How can a helical binder grip a surface that mixes hydrophobic side chains, charged groups and exposed loop backbone? Covering the hydrophobic parts also takes water away from their polar neighbours, which then need new partners. That is the problem posed by this site on an ArnR1-like winged helix-turn-helix domain-containing protein.

Target sequence: MVSLPLDDIKSHILWKLHIRRIWGGKHTAIENVAKGVQNHLRGDYIEMAKKLIKHGFILSKPTSYGQQISLNPRKMEEIIKLVTEFANKTGKHLI

Starting minibinder, 82 residues: SDSIEELLKKIAEASKAVRNHAPLMLIMLESFAQTKKDVREAKRTLRDLLEKLKSGELTEQQVVKEIIRLIQRLYKRMKARQ

The predicted pose of the binder on its target:
């Protein structure tokens, strides 16, 4: 099992949200960025999601049920570039 | 007259680069084009991009960027109305 670099974790999160079309008005729980991730990496994924919120890649909406997140359309060009590069590098689908 | 969906399909038929992103582009265009003026602008822009793609004035990558910029403009307008 290979540890992912922080840049790979960033792109992996963005890809996960992108393939589910979680953009703008559609939201998901922040915890879902770590869904399917090995237990020892889940904290790294949550921490990276918080950094992506801070840097404007992810929008965050506090609710009574927790933090809901979505990809920021204002960063669409940069996100599409990162997700495309990630899909090509890893063989994952893009649509 | 063609809808946003029909225009985007025509561009995607002419360009693999656009086709790779077309489902997302359509969802965002339809979500963010809230007024009749927004829809007219989106249609005008997509018609113009289709013509420029077919004529060779713009590359596929340039067309993708222009569609993304249209989407971002519509999103900014939508947020400014809130």
């Amino acid at each position: 099992m290979v540890s992912l670099p922080l840049d790979d974790i960033k792109s992996h999160i963005l890809w996960k949200l992108h393939i589910r079309r979680i953009w703008g008005g559609k939201h998901t729980a922040i915890e879902n960025v770590a869904k399917g991730v090995q237990n020892h990496l889940r904290g790294d994924y949550i921490e990276m999601a918080k950094k992506l919120i801070k840097h404007g890649f992810i929008l965050s909406k506090p609710t009574s049920y927790g933090q809901q997140i979505s990809l920021n359309p204002r960063k669409m060009e940069e996100i599409i570039k990162l997700v495309t590069e990630f899909a090509n590098k890893t063989g994952k689908h893009l649509i | 007259s063609d809808s946003i969906e029909e225009l985007l399909k025509k561009i995607a038929e002419a360009s693999k680069a656009v086709r790779n992103h077309a489902p997302l582009m359509l969802i965002m265009l339809e979500s963010f084009a809230q007024t009749k003026k927004d829809v007219r602008e989106a249609k005008r822009t997509l018609r113009d991009l289709l013509e420029k793609l077919k004529s060779g004035e713009l590359t596929e990558q340039q067309v993708v960027k222009e569609i993304i910029r249209l989407i971002q403009r519509l999103y900014k307008r939508m947020k400014a109305r809130q």

All structures and binding outcomes here are computed, and none comes from an experiment. Each mutant carries a replacement in the binder and is compared with the parent, the best design so far.

## Mutant 1: K76E

What does the charge reversal K76E do on binder helix 4?

Prediction: The mutant ranks about level, so the parent stays. K76 sits near the like-charged target R74, whereas E76 lies against it and forms a salt bridge. Binder L24 also gains contact with target H18. These contacts do not explain the lack of benefit.

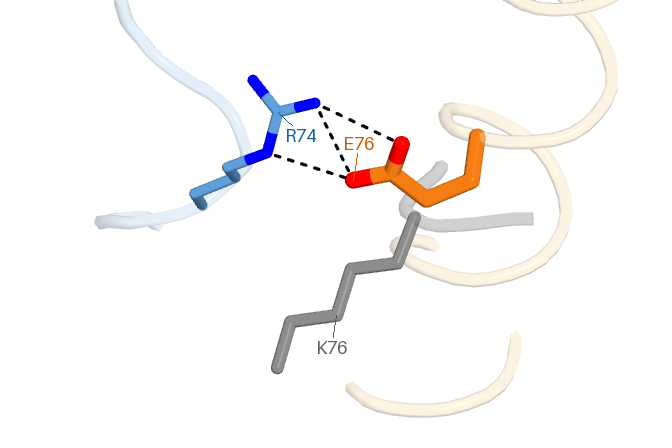
K76E beside target R74, with the old side chain gray, the new one orange and target residues blue. These views use one predicted model apiece and draw its polar contacts as dashes; the text follows the consensus of the predictions, so the two can differ.

## Mutant 2: Y75F

What follows when Y75F removes a hydroxyl from helix 4?

Prediction: It ranks lower and is dropped. Y75 rests against target loop residues P73 and R74, but with phenylalanine the binder cannot be placed reliably. The hydroxyl may help steady this parent, although no hydrogen bond from it to the target is seen.

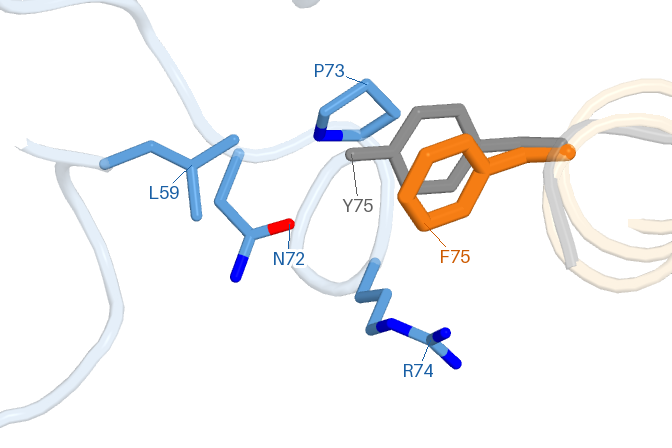
Y75F laid onto the parent's pose, near target L59, N72, P73 and R74.

## Mutant 3: Y75V

How does the small, branched side chain of Y75V fare?

Prediction: This mutant ranks far lower, and Y75 stays. The tyrosine's contact with target P73 and R74 gives way to an uncertain binding position. Valine is probably too short to cover that loop, and it is a poorer fit for a helix.

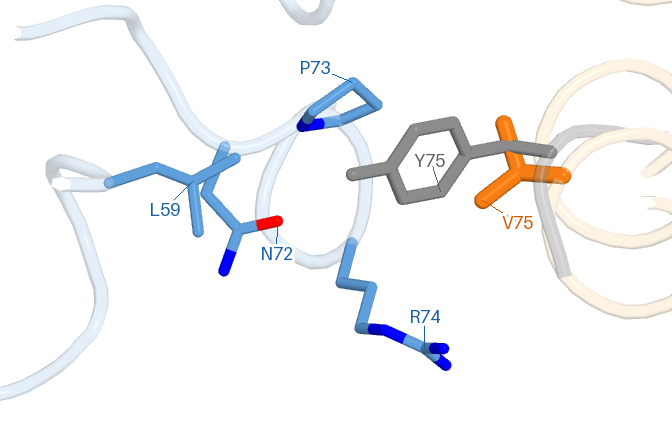
Y75V superimposed on the parent's pose, with target L59, N72, P73 and R74.

## Mutant 4: K79T

Further along helix 4, what is the effect of K79T?

Prediction: The rank hardly moves, and the parent is kept. K79 only grazes target R74, while T79 hydrogen-bonds to it. Binder I68 gains contact with target I80, and binder Q72 meets target M76 but loses its bond to the target's P73 backbone. Gains and loss may cancel.

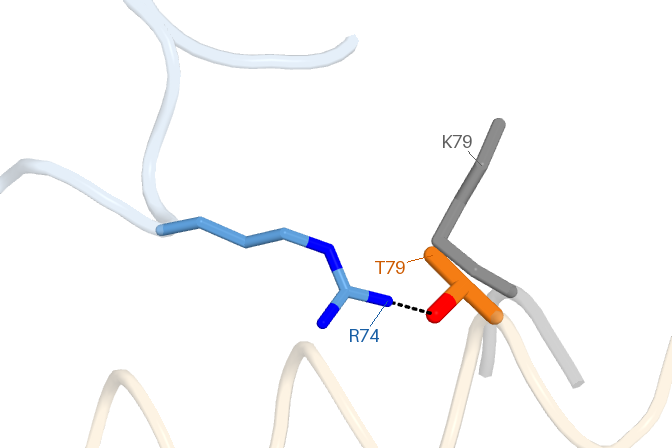
K79T next to target R74.

## Mutant 5: N20D

What happens when N20D turns an amide on helix 2 into an acid?

Prediction: The design ranks far lower and is set aside. N20 just brushes target I95, and the mutant has no dependable placement. A charge may be costly beside a hydrophobic residue, but so light a contact does not explain so large a drop.

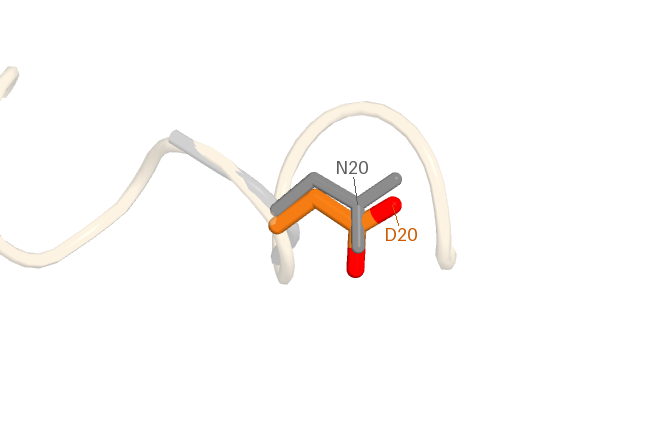
N20D laid onto the parent's pose, with no target residue close enough to draw.

## Mutant 6: Q72E

How does Q72E, an amide-to-acid replacement on helix 4, compare with the parent?

Prediction: It ranks far lower, so Q72 remains. Glutamine hydrogen-bonds to the backbone of target P73 and R74, and with glutamate the arrangement becomes uncertain. A likely reason is that an amide can donate hydrogen bonds to backbone carbonyls, while a carboxylate cannot.

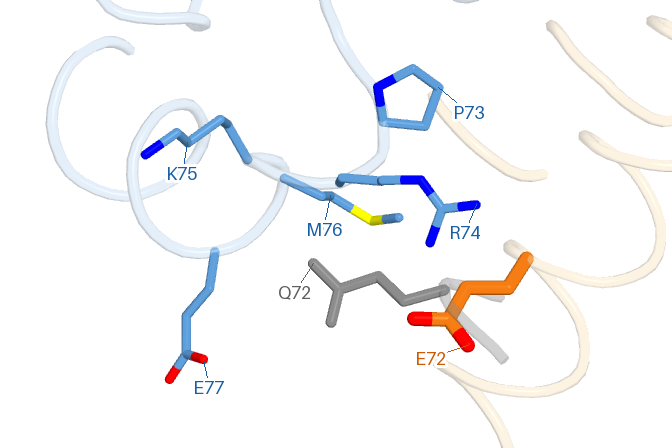
Q72E among target P73, R74, K75, M76 and E77.

## Mutant 7: Q72L

What if Q72L makes this position hydrophobic?

Prediction: Leucine ranks lower and is not kept. It has no side-chain group to reproduce glutamine's bonds to the target backbone, and no clear binding position emerges. It may suffer less than glutamate because it brings no charge to the carbonyls.

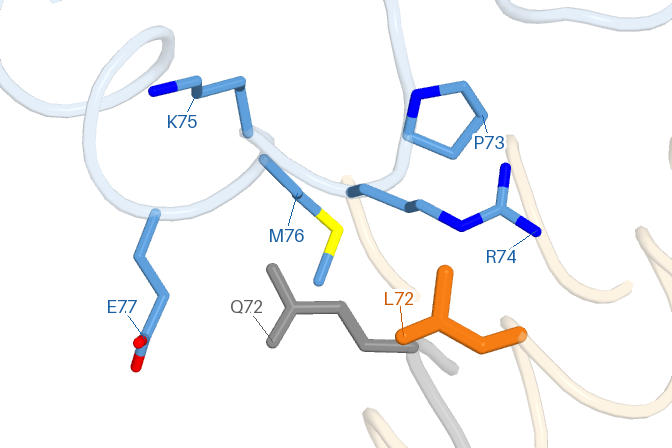
Q72L with target P73, R74, K75, M76 and E77.

## Mutant 8: Y75M

Where does Y75M, with its long, flexible side chain, rank?

Prediction: Far lower than the parent, which stays. Tyrosine lies against target P73 and R74, whereas the methionine mutant cannot be positioned with confidence. Hydrophobic length seems a poor substitute for a flat, rigid ring.

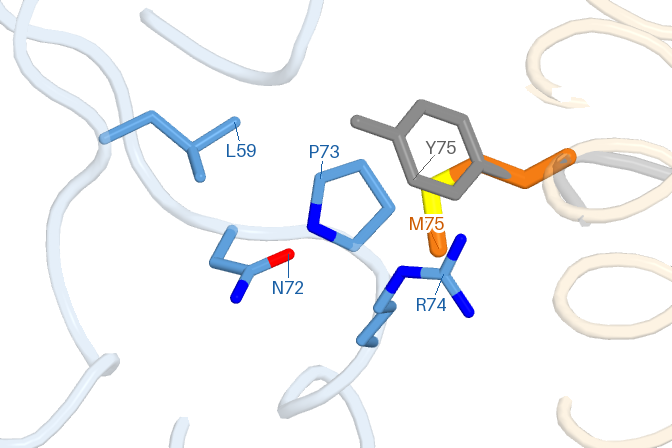
Y75M overlaid on the parent's pose, beside target L59, N72, P73 and R74.

## Mutant 9: I27D

On helix 2, what comes of trading a hydrocarbon side chain for an acid with I27D?

Prediction: The mutant ranks higher and becomes the parent. I27 simply leans on target R21, whereas D27 forms a salt bridge with it. Answering the arginine's charge appears to suit this loop better than covering it with hydrocarbon.

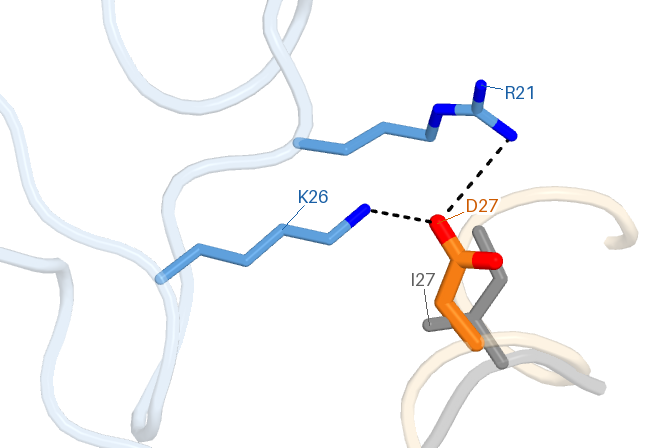
I27D near target R21 and K26.

## Mutant 10: I68V

What does I68V, which trims one carbon from a helix 4 side chain, change?

Prediction: The ranking is essentially unchanged, and I68 is retained. Both side chains touch M76 and E77 on a target helix, so the extra carbon seems dispensable.

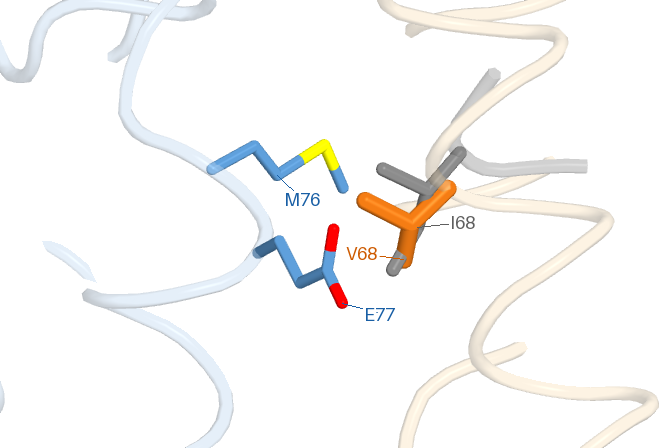
I68V against target M76 and E77.

## Mutant 11: K36E

How does the design respond to K36E, a charge reversal on helix 3?

Prediction: It ranks about the same, leaving the parent in place. Neither residue makes lasting contact with the target, which probably explains the indifference. Binder N20 loses a contact with target L94 at no evident cost.

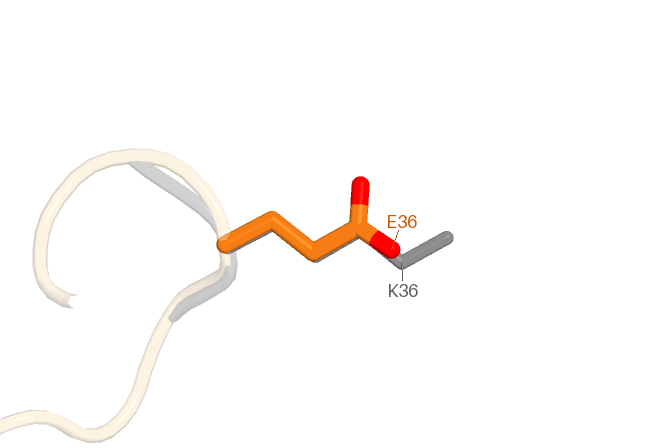
K36E with the old binder laid onto the new pose and no target residue near enough to draw.

## Mutant 12: P23E

What results when P23E exchanges a helix 2 proline for glutamate?

Prediction: The two rank alike, and P23 stays. Proline skims target R21 and I95, while glutamate makes a salt bridge with R21. Binder D27 already offers that arginine a partner, so a second acid may add little.

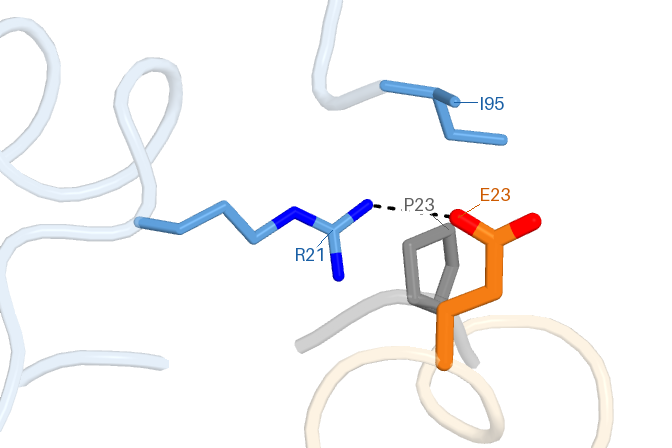
P23E beside target R21 and I95.

## Mutant 13: Y75S

How does Y75S fare, keeping a hydroxyl without the ring?

Prediction: Serine ranks far lower and is discarded. Where tyrosine covers target P73 and R74, the mutant has no trustworthy placement. Together with valine and methionine, this suggests that the ring is the main contribution.

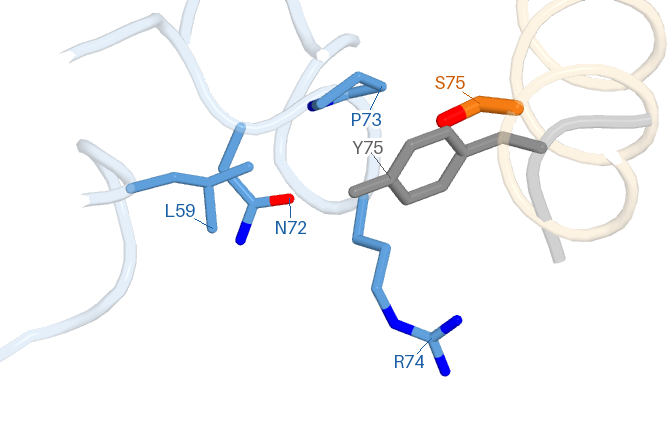
Y75S with target L59, N72, P73 and R74.

## Mutant 14: S31R

What is the effect of S31R, which puts a long, basic side chain on helix 2?

Prediction: It ranks higher and joins I27D in the new parent. S31 has no persistent target contact, but R31 hydrogen-bonds to the backbone of target W23. Arginine's reach and donor groups probably let it engage a loop that serine cannot.

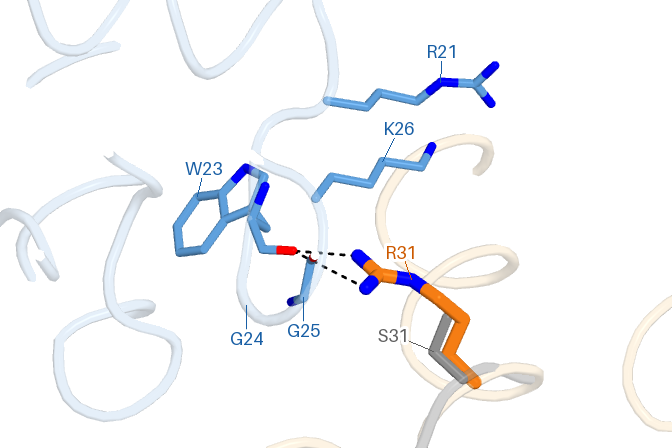
S31R near target R21, W23, G24, G25 and K26.

## Mutant 15: I71F

What happens when I71F places an aromatic ring on helix 4?

Prediction: The mutant ranks far lower, so I71 is kept. Both residues contact target M76. Binder H21 gains a hydrogen bond to target T84, but binder Q72 loses its bond to the target's R74 backbone. The bulkier ring may push the interface out of register.

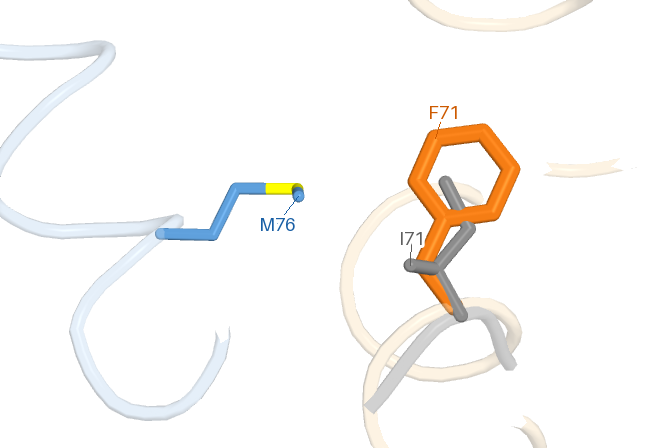
I71F against target M76.

## Mutant 16: I71G

What if I71G removes that side chain altogether?

Prediction: Glycine also ranks far lower and is dropped. The contact with target M76 disappears, and binder M28 leaves target W23. New hydrogen bonds from binder H21 to target T84 and binder D27 to target W23 do not compensate. Glycine may leave a cavity and loosen the helix, and both replacements suggest that size matters here.

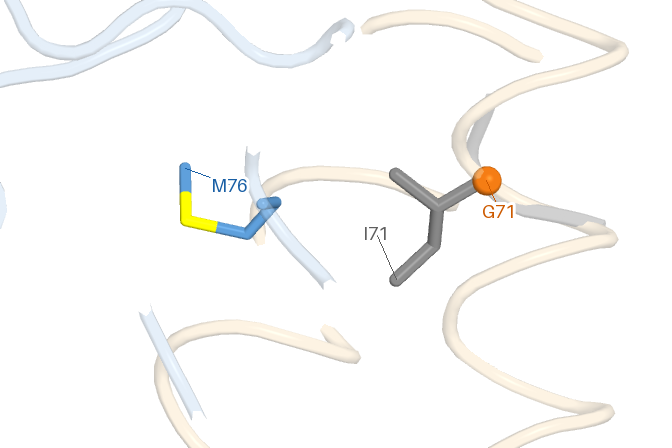
I71G beside target M76.

## Mutant 17: K79Q

How does K79Q, which swaps a charge for an amide on helix 4, rank?

Prediction: About even with the parent, which is retained. Lysine's glancing contact with target R74 becomes a hydrogen bond, as it does with threonine. Such a bond may do little more than replace one to water.

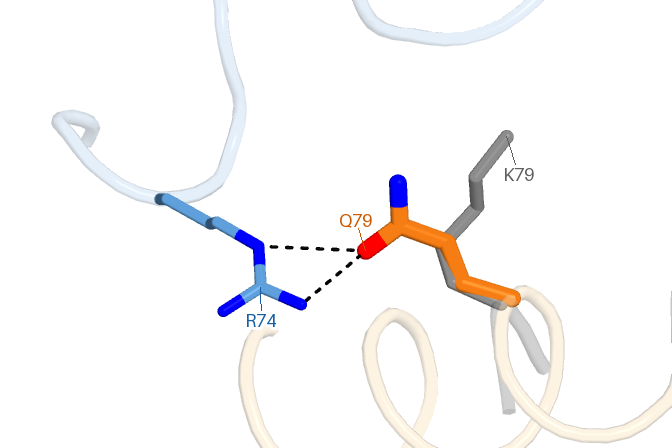
K79Q next to target R74.

## Mutant 18: L24A

What follows when L24A shortens a hydrophobic side chain on helix 2?

Prediction: The design ranks far higher and becomes the parent. L24 presses against target H18, W23 and I80, while A24 only brushes target H18, R21 and W23. Meanwhile, binder H21 gains hydrogen bonds to target H18 and T84 and a contact with target L94. The smaller residue probably gives the helix room to settle and engage this histidine.

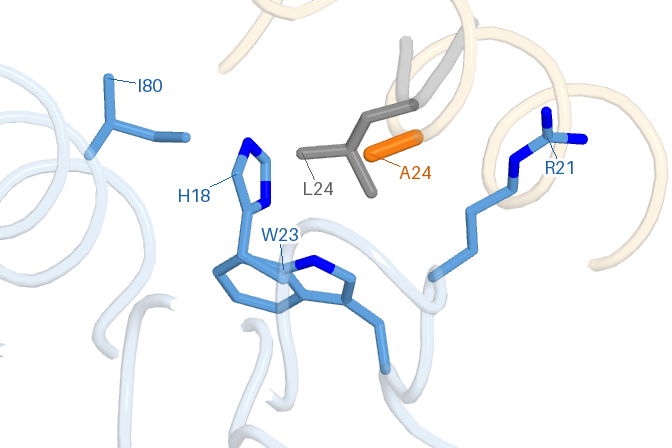
L24A among target H18, R21, W23 and I80.

## Mutant 19: Y75F

What does Y75F do in a parent carrying L24A/I27D/S31R?

Prediction: It ranks about the same, and Y75 stays. Phenylalanine keeps the contacts with target P73 and R74, although binder D27 no longer rests against target K26. The same replacement ranks lower in the starting design, so the changes on helix 2 may make the hydroxyl dispensable.

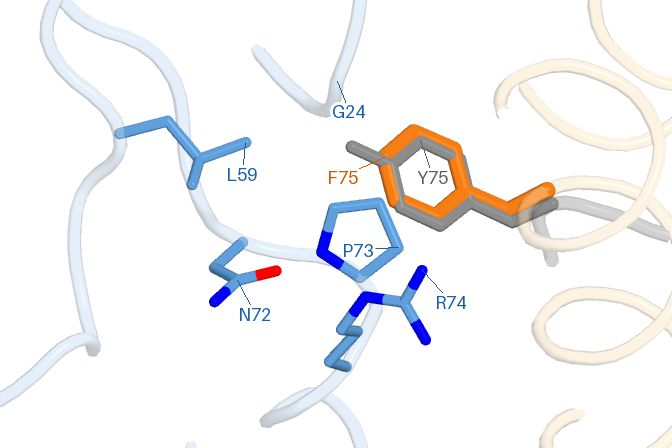
Y75F with target G24, L59, N72, P73 and R74.

## What the target wants

The best design is L24A/I27D/S31R. It ranks far higher than the start, and its interface is predicted with confidence.

Final sequence: SDSIEELLKKIAEASKAVRNHAPAMLDMLERFAQTKKDVREAKRTLRDLLEKLKSGELTEQQVVKEIIRLIQRLYKRMKARQ

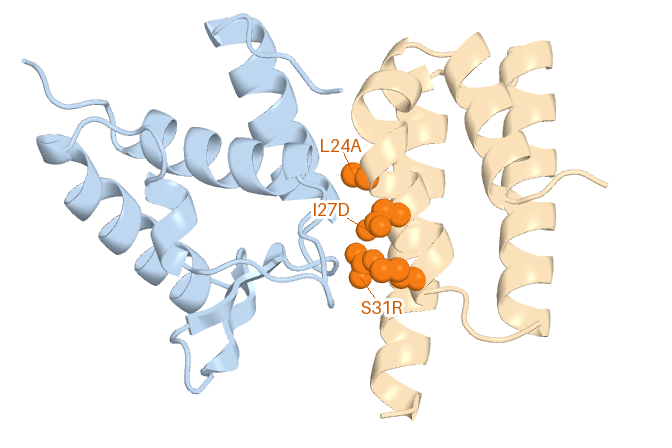
The final complex, with the target pale blue, the binder pale orange and the L24A/I27D/S31R side chains as orange spheres.

On binder helix 2, the predictions favor a small residue at 24, alongside an H21 that hydrogen-bonds to target H18 and T84. They favor an acid at 27, which pairs with target R21 when introduced and with target K26 in the final design. A long donor at 31 reaches the backbone of target W23 and G24. Binder M28 and F32 cover target W23, M76 and P73 between them, although neither they nor H21 are varied.

On binder helix 4, the predictions favor medium-sized aliphatic residues at 68 and 71 against target M76. They also favor glutamine at 72 to bond with the backbone of target P73 and R74, and an aromatic ring at 75 to lie on those residues, with tyrosine the safer choice.

They disfavor an acid at binder position 20, glutamate or leucine at 72, phenylalanine or glycine at 71, and loss of the ring at 75. Extra polar contacts from binder positions 23, 76 and 79 bring no clear gain in predicted binding.